Q: What surface does this minibinder cover on its target, an arsenate reductase from an unclassified Psychromonas?

Target sequence: MSRSSSLNVLFLCTGNSCRSQMAEGFANELKIPNVNFFSAGTEPQELNEIAVSVMQEVEIDISKHRSKTPLELGDIKFDFVFTVCDSANKACPAYFNDSTVICHLFDDPPFMAKGLNDTQDIMNCYRYVRDEIGVWIVALSNSILSENQRVLSQS

Starting binder: MKYLEKVKLVVSMTEKEAEELRDKLRKETGATPYDSYSTTMNRIRKVKDKIMAIILEILILLNIREKYEEEERRKRNGQ

Folding the sequences together gives this model.
């Protein structure tokens, strides 16, 4: 009889156009066993083309990702919900009664780039947040893998 | 080395190891074009977690080194 179960992890932001999409992209690329990663937004906006571009720079293709609400994901029971922007963190209790909700905020790349005219300065706003998210996702994966190994060694 | 492999390596480092790599990379890259990421370095300087700040800088320096190496290859191939 199988004792393993898959964890369902949601990255939640407002637009699901940049930060949460980058997080899902990194998490999927790590190919962590027995964990399913998703992203959603409380007020979905079109996938951000600069976010796609900076993720492509690191050889992660998110161009086929879609922005969507949590309801559009269906009847998935999430074990963890990471709110990655402030407005999603404030809205999260209305969506997720039985999930462990954790706040891990990142600056908003479109807002950081506001008023900048140079293409590289704009791109660097997105690269900075991309790298923060990448580091965070790798660290998160280590925590997940360490916890799985601890549980397995107790059996 | 793929980006996520670089991140995995740097995340696994002790603070001392990370400081040593950062210092090595600063020397190797020669540290200009500073203007292309000066705003980013200001953000990194405000990061309170010392090892996170070092890791973020390492990722930037690795990208600069890779772009320099690509430019050197392009010059050789263009001649």
């Amino acid at each position: 009889m199988s004792r393993s179960s898959s964890l369902n992890v949601l990255f939640l932001c407002t637009g699901n156009s940049c930060r949460s999409q980058m997080a899902e992209g990194f998490a999927n690329e790590l190919k962590i066993p027995n964990v399913n990663f998703f992203s959603a937004g409380t007020e979905p906006q079109e996938l951000n083309e600069i976010a796609v571009s900076v993720m492509q720079e690191v050889e992660i293709d998110i161009s086929k990702h879609r922005s969507k609400t949590p309801l559009e994901l269906g009847d998935i029971k999430f074990d963890f919900v990471f709110t990655v922007c402030d407005s999603a963190n404030k809205a999260c209790p209305a969506y997720f009664n039985d999930s462990t909700v954790i706040c891990h905020l990142f600056d908003d790349p479109p807002f950081m780039a506001k008023g900048l005219n140079d293409t590289q300065d704009i791109m660097n706003c997105y690269r900075y947040v991309r790298d923060e998210i990448g580091v965070w996702i790798v660290a998160l994966s280590n925590s997940i893998l360490s916890e799985n190994q601890r549980v397995l060694s107790q059996s | 080395m793929k980006y996520l492999e670089k991140v995995k390596l740097v995340v696994s480092m002790t603070e001392k190891e990370a400081e040593e790599l950062r210092d090595k990379l600063r020397k190797e890259t020669g540290a200009t074009p500073y203007d292309s990421y000066s705003t980013t370095m200001n953000r990194i300087r405000k990061v309170k977690d010392k090892i996170m700040a070092i890791i973020l800088e390492i990722l930037i320096l690795l990208n600069i080194r890779e772009k320099y190496e690509e430019e050197e290859r392009r010059k050789r191939n263009g001649q």

A: A mostly helical face. The binder's first helix lies against target Phe26, Leu30, Val135 and Val138, its third against Tyr128, and its fourth against Asp131, Glu132 and Val135. All structures and outcomes here are computed, and none has been checked by experiment. Each candidate is compared with the parent sequence, the best design up to that point.

Q: What happens with L4M and K8I in the first helix, plus L56F in the fourth?

A: The candidate is less likely to bind, by the model. Binder Met4 and Ile8 keep their predecessors' contacts, and the larger Phe56 adds target Tyr128. However, binder Ile44 leaves Tyr128 and Leu59 leaves target Asp131, so the added bulk may displace useful packing.

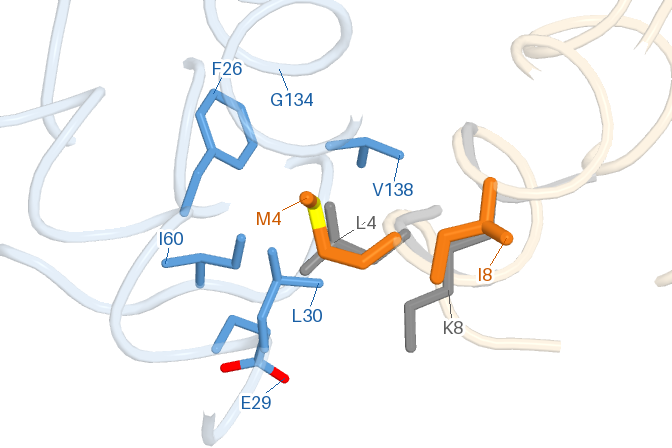
L4M and K8I near target Phe26, Leu30 and Val138, with old side chains gray, new ones orange and target residues blue. Here and below, any dashes link polar atoms that lie close in one sampled model; only those that persist from model to model count as bonds in the text.

Q: And V7F in the first helix, with D35N and V47W in loops?

A: The predicted chance of binding is about the same, so the parent sequence stays. The pose shifts: binder Phe7 reaches target Phe26 and Asp131, while binder Tyr3 loses both. Trp47 settles against target Tyr128, and Asn35 makes no lasting contact. Gains and losses may cancel.

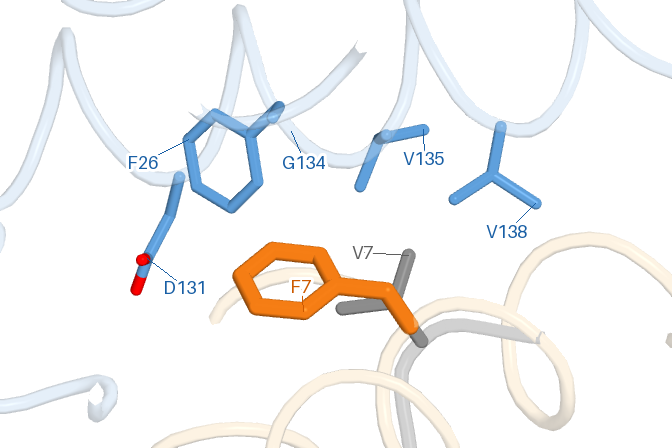
V7F beside target Phe26, Asp131 and Val135.

Q: How about Y3N and K8H in the first helix, with L56Y in the fourth?

A: The model makes binding far less likely and cannot place the binder reliably. In the parent sequence, Tyr3 rests on target Phe26 and Val58 and hydrogen-bonds to Asp131. Asparagine is probably too short and polar to do both jobs, though the other edits could share the blame.

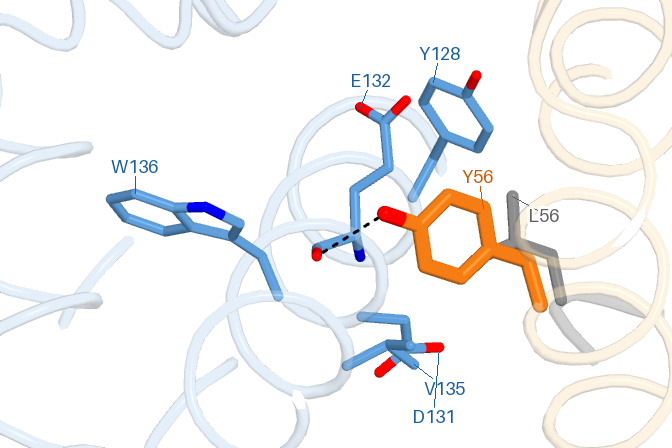
L56Y near target Tyr128, Asp131 and Glu132.

Q: What about S36D in a loop and L59F in the fourth helix?

A: This pair is far less likely to bind, by the model. Binder Asp36 puts a negative charge near target Asp121, which should repel it. Phe59 only grazes target Asp131, where leucine sits snugly. Either could be costly.

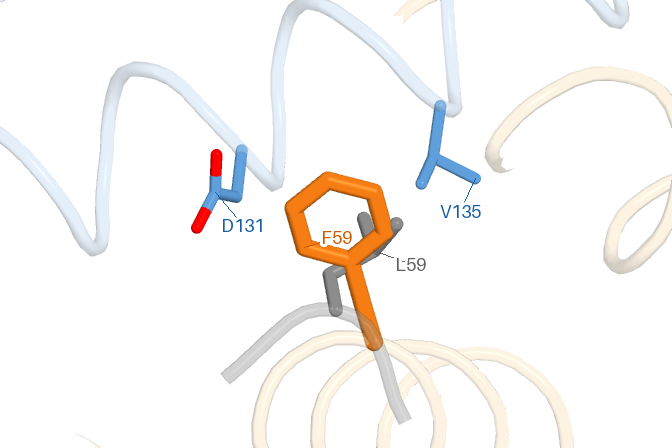
L59F beside target Asp131 and Val135.

Q: What do S38D in the third helix and R74K in the fourth do?

A: They leave the modelled likelihood of binding about level. Neither position holds the target before or after, and although binder Ile44 picks up target Met112, the edits are not kept.

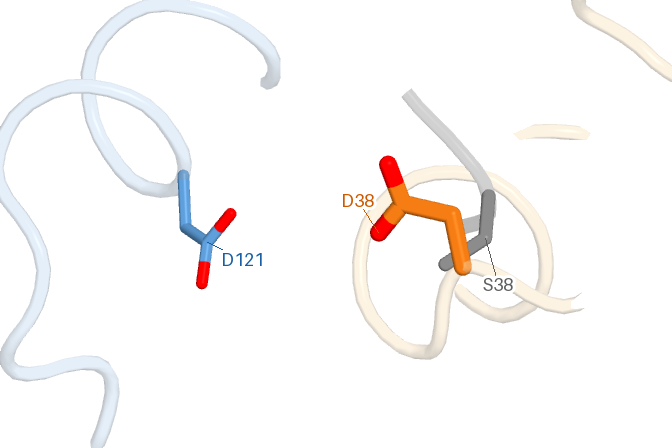
S38D with target Asp121.

Q: And S36T in a loop, T40L in the third helix and E57R in the fourth?

A: Binding becomes less likely in the prediction. Binder position 40 loses its packing on target Tyr128, and position 36 its light touch on Asn124. Position 57 stays out of contact. Nothing replaces the lost packing, which may explain the drop.

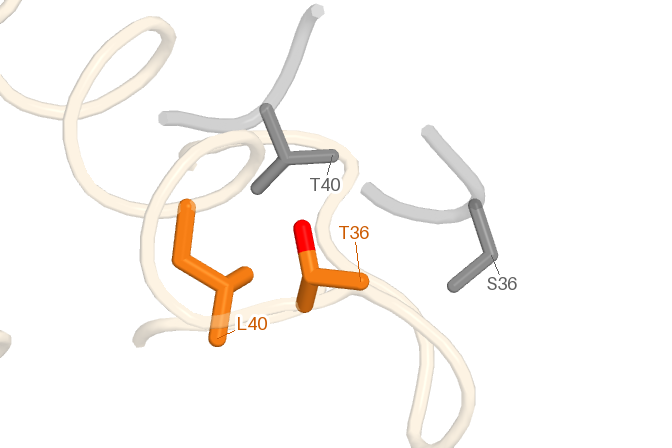
T40L and S36T, with the old binder laid onto the new pose and no target residue near enough to draw.

Q: What comes of Y3L, R43E and I55Q, in the first, third and fourth helices?

A: The model finds this candidate far less likely to bind, with no dependable pose. Leucine cannot make binder Tyr3's hydrogen bond to target Asp131. Glu43 reverses a charge beside target Met112 and Tyr128, and Gln55 is polar where isoleucine meets target Val135. Both candidates that remove Tyr3 lose the pose, though neither isolates it.

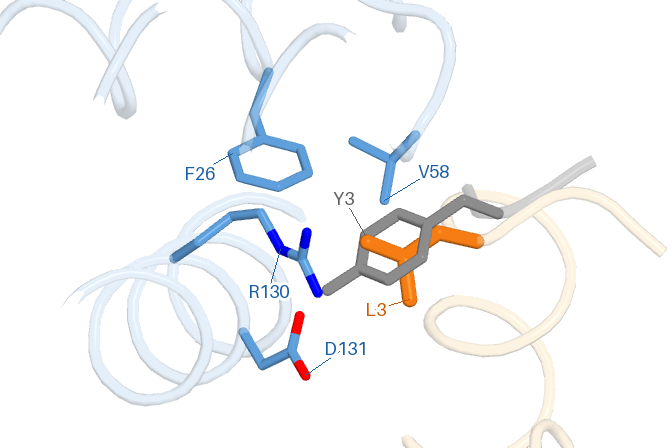
Y3L among target Phe26, Val58, Arg130 and Asp131.

Q: How does L4A in the first helix fare with R43M in the third?

A: It is less likely to bind, by the model. Binder Ala4 gives up leucine's packing on target Phe26, Glu29, Leu30 and Ile60, and Lys8 slips off target Val138. Met43 keeps target Met112 and Tyr128 and adds Cys125, apparently too little to make up for the loosened first helix.

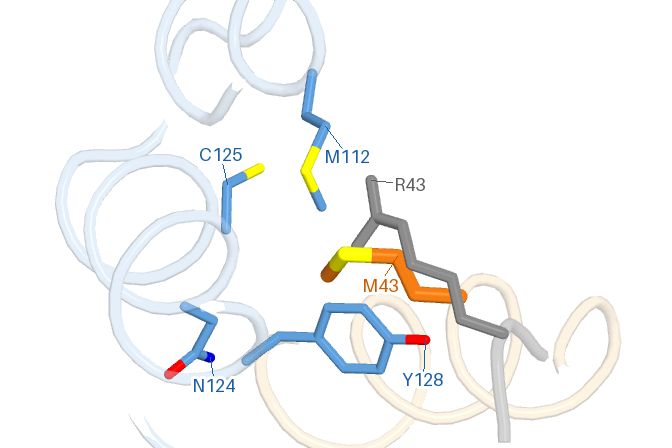
R43M beside target Met112, Cys125 and Tyr128.

Q: What about M13L in a loop and R65Y in the fourth helix?

A: The model rates this candidate more likely to bind, and it becomes the parent sequence. Neither position has a steady contact before or after. Elsewhere, binder Val11 gains target Val135, and Thr39 gains Leu116 and Asp121. The effect seems indirect, and the contacts do not show which edit causes it.

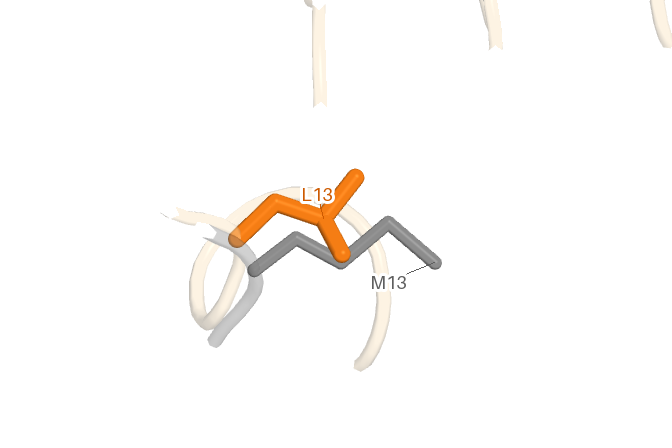
M13L, with no target residue near enough to draw.

Q: And P33E in a loop, S38D in the third helix and E57Q in the fourth?

A: Together they make predicted binding less likely. None of these positions engages the target, but binder Thr39 loses target Leu116 and Asp121, and Thr40 loses a hydrogen bond to the backbone of target Cys125. Removing a rigid proline or adding negative charge may unsettle this stretch.

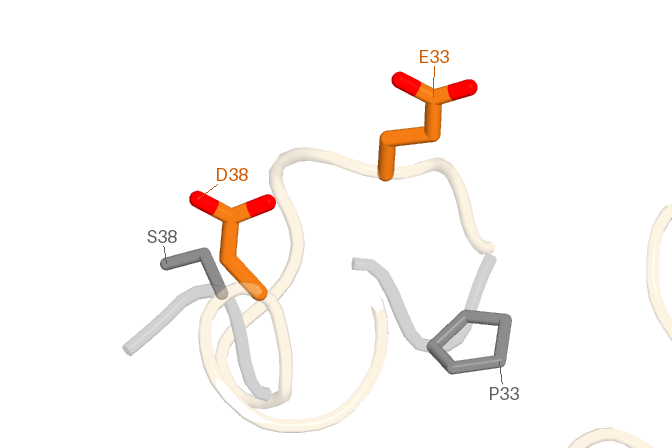
P33E and S38D, with the old binder laid onto the new pose and no target residue near enough to draw.

Q: What happens with E71R and G78N, late in the fourth helix?

A: The candidate is about as likely to bind as the parent sequence, by the model, and is not kept. Neither position has a lasting target contact in either version, which fits the outcome.

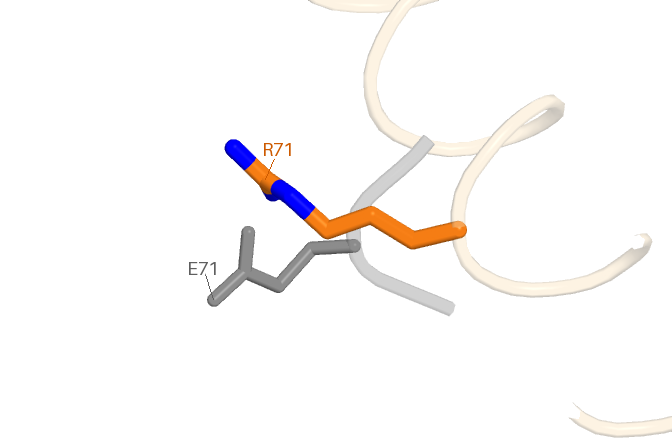
E71R, with no target residue near enough to draw.

Q: How about V11S, R43E and I60R, in the first, third and fourth helices?

A: Binding is far less likely, by the model, and the pose moves. Binder Val11 packs on target Val135, Val138 and Ala139, whereas the small, polar serine only brushes Val135. Glu43 loses arginine's packing and its hydrogen bonds to the backbone of target Met112 and Lys114. Arg60 merely skims target Asp131. Weakening two separate patches probably accounts for the fall.

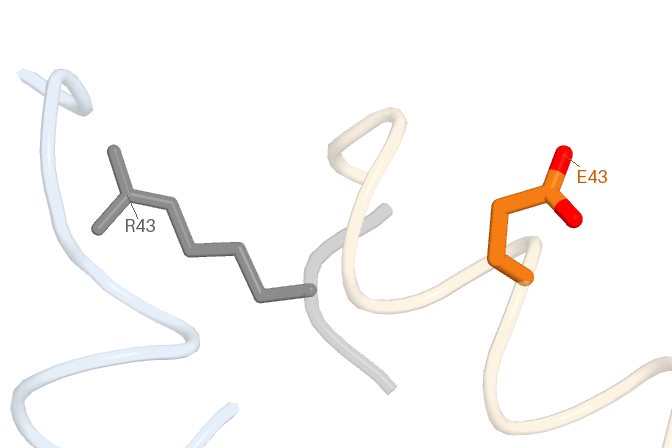
R43E, with the old binder laid onto the new pose and no target residue near enough to draw.

Q: And S36N in a loop, M41V in the third helix and L59N in the fourth?

A: The model judges this candidate far less likely to bind. Binder position 36 loses its backbone hydrogen bond to target Asn124, the shorter Val41 misses Tyr128, and Asn59 hardly reaches Asp131. Both replacements of Leu59 weaken that contact, but each comes with an edit at position 36, so the cause is unresolved.

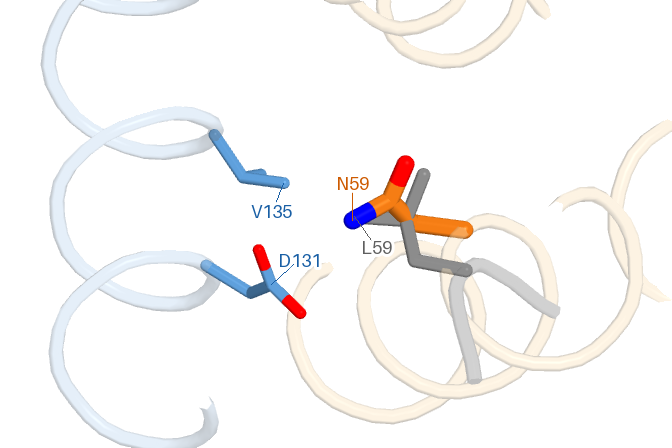
L59N beside target Asp131 and Val135.

Q: What do S38D and T40L, both in the third helix, do together?

A: They make binding less likely, by the model. Binder Leu40 still meets target Asn124 and Tyr128, but lacks threonine's hydroxyl and loses the hydrogen bond to Cys125. Asp38 stays out of contact, while binder Thr39 and Val11 shed packing. This pose seems to suit a small polar residue at 40.

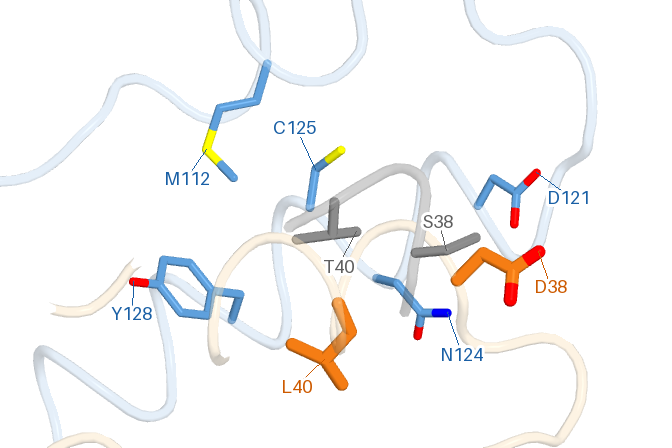
T40L and S38D near target Asn124, Cys125 and Tyr128.

Q: What about T40L and I44F in the third helix, with E69K in the fourth?

A: This candidate is far more likely to bind, by the model, and becomes the parent sequence. None of the new side chains holds the target steadily, and positions 40 and 44 both leave target Tyr128. The pose shifts, and binder Tyr37 now packs on target Arg127 and hydrogen-bonds to the backbone of Arg127 and Tyr128. The larger hydrophobic residues may favor a different seating of the third helix. T40L also appears in weaker candidates, so the credit belongs to the combination.

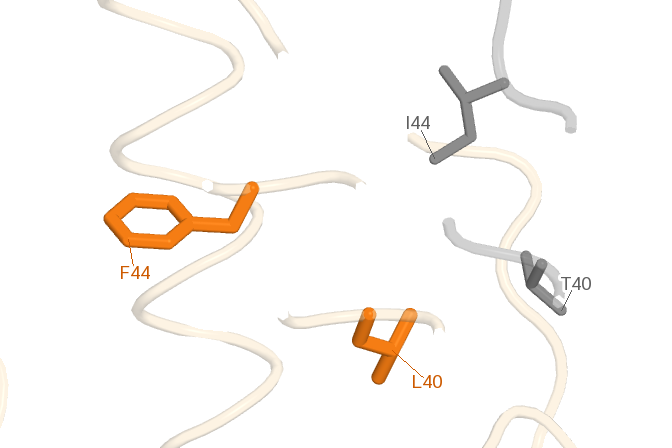
T40L and I44F, with the old binder laid onto the new pose and no target residue near enough to draw.

Q: And T14N in a loop with E70R in the fourth helix?

A: The predicted likelihood of binding is essentially unchanged, and the parent sequence stands. Neither position has a steady hold on the target, before or after.

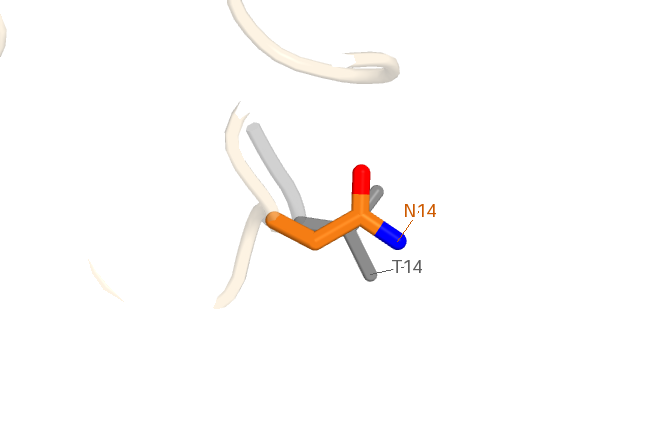
T14N, with no target residue near enough to draw.

Q: Which design comes out best?

A: The one carrying M13L, T40L, I44F, R65Y and E69K. It has a confidently modelled interface and is far more likely to bind than the start, by the model.

Final binder: MKYLEKVKLVVSLTEKEAEELRDKLRKETGATPYDSYSTLMNRFRKVKDKIMAIILEILILLNIYEKYKEEERRKRNGQ

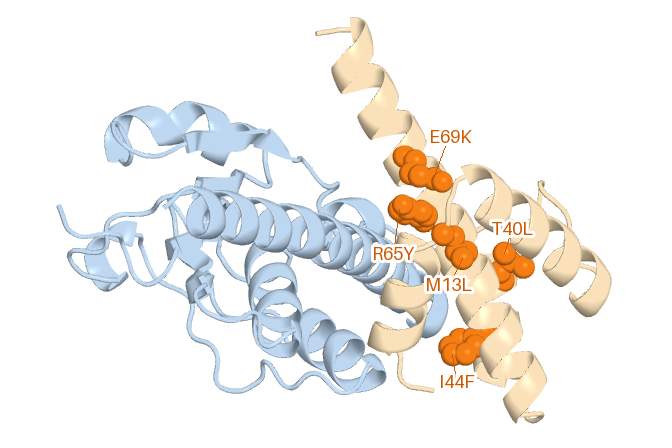
The whole final complex, with the target pale blue, the binder pale orange and side chains that differ from the start as orange spheres.

Q: What does this target want from a binder?

A: The predictions favor a first helix with tyrosine at 3, packing on target Phe26 and bonding to Asp131. Leucine at 4 covers target Phe26 and Leu30, and valines at 7 and 11 cover the nonpolar patch around Val138.

In the final pose, the third helix supplies polar partners. Binder Tyr37 bonds to target Asp131 and the nearby backbone, Ser38 and Asn42 bond to Asn124, and Arg45 forms a salt bridge with target Glu57. The fourth helix needs hydrophobic and aromatic side chains: Ile64, Tyr65 and Tyr68 gather around target Val135, with Tyr68 also reaching Trp136. Binder Lys67 and Lys75 hydrogen-bond to target Tyr128 and His104, respectively.

The predictions argue against shrinking the first helix's anchors or making them polar and, in the earlier pose, against acidic residues at binder positions 36 and 43, though all this comes from combined edits. They also favor judging each edit with the whole pose in view, since those carried forward seem to work mainly by bringing other residues into contact.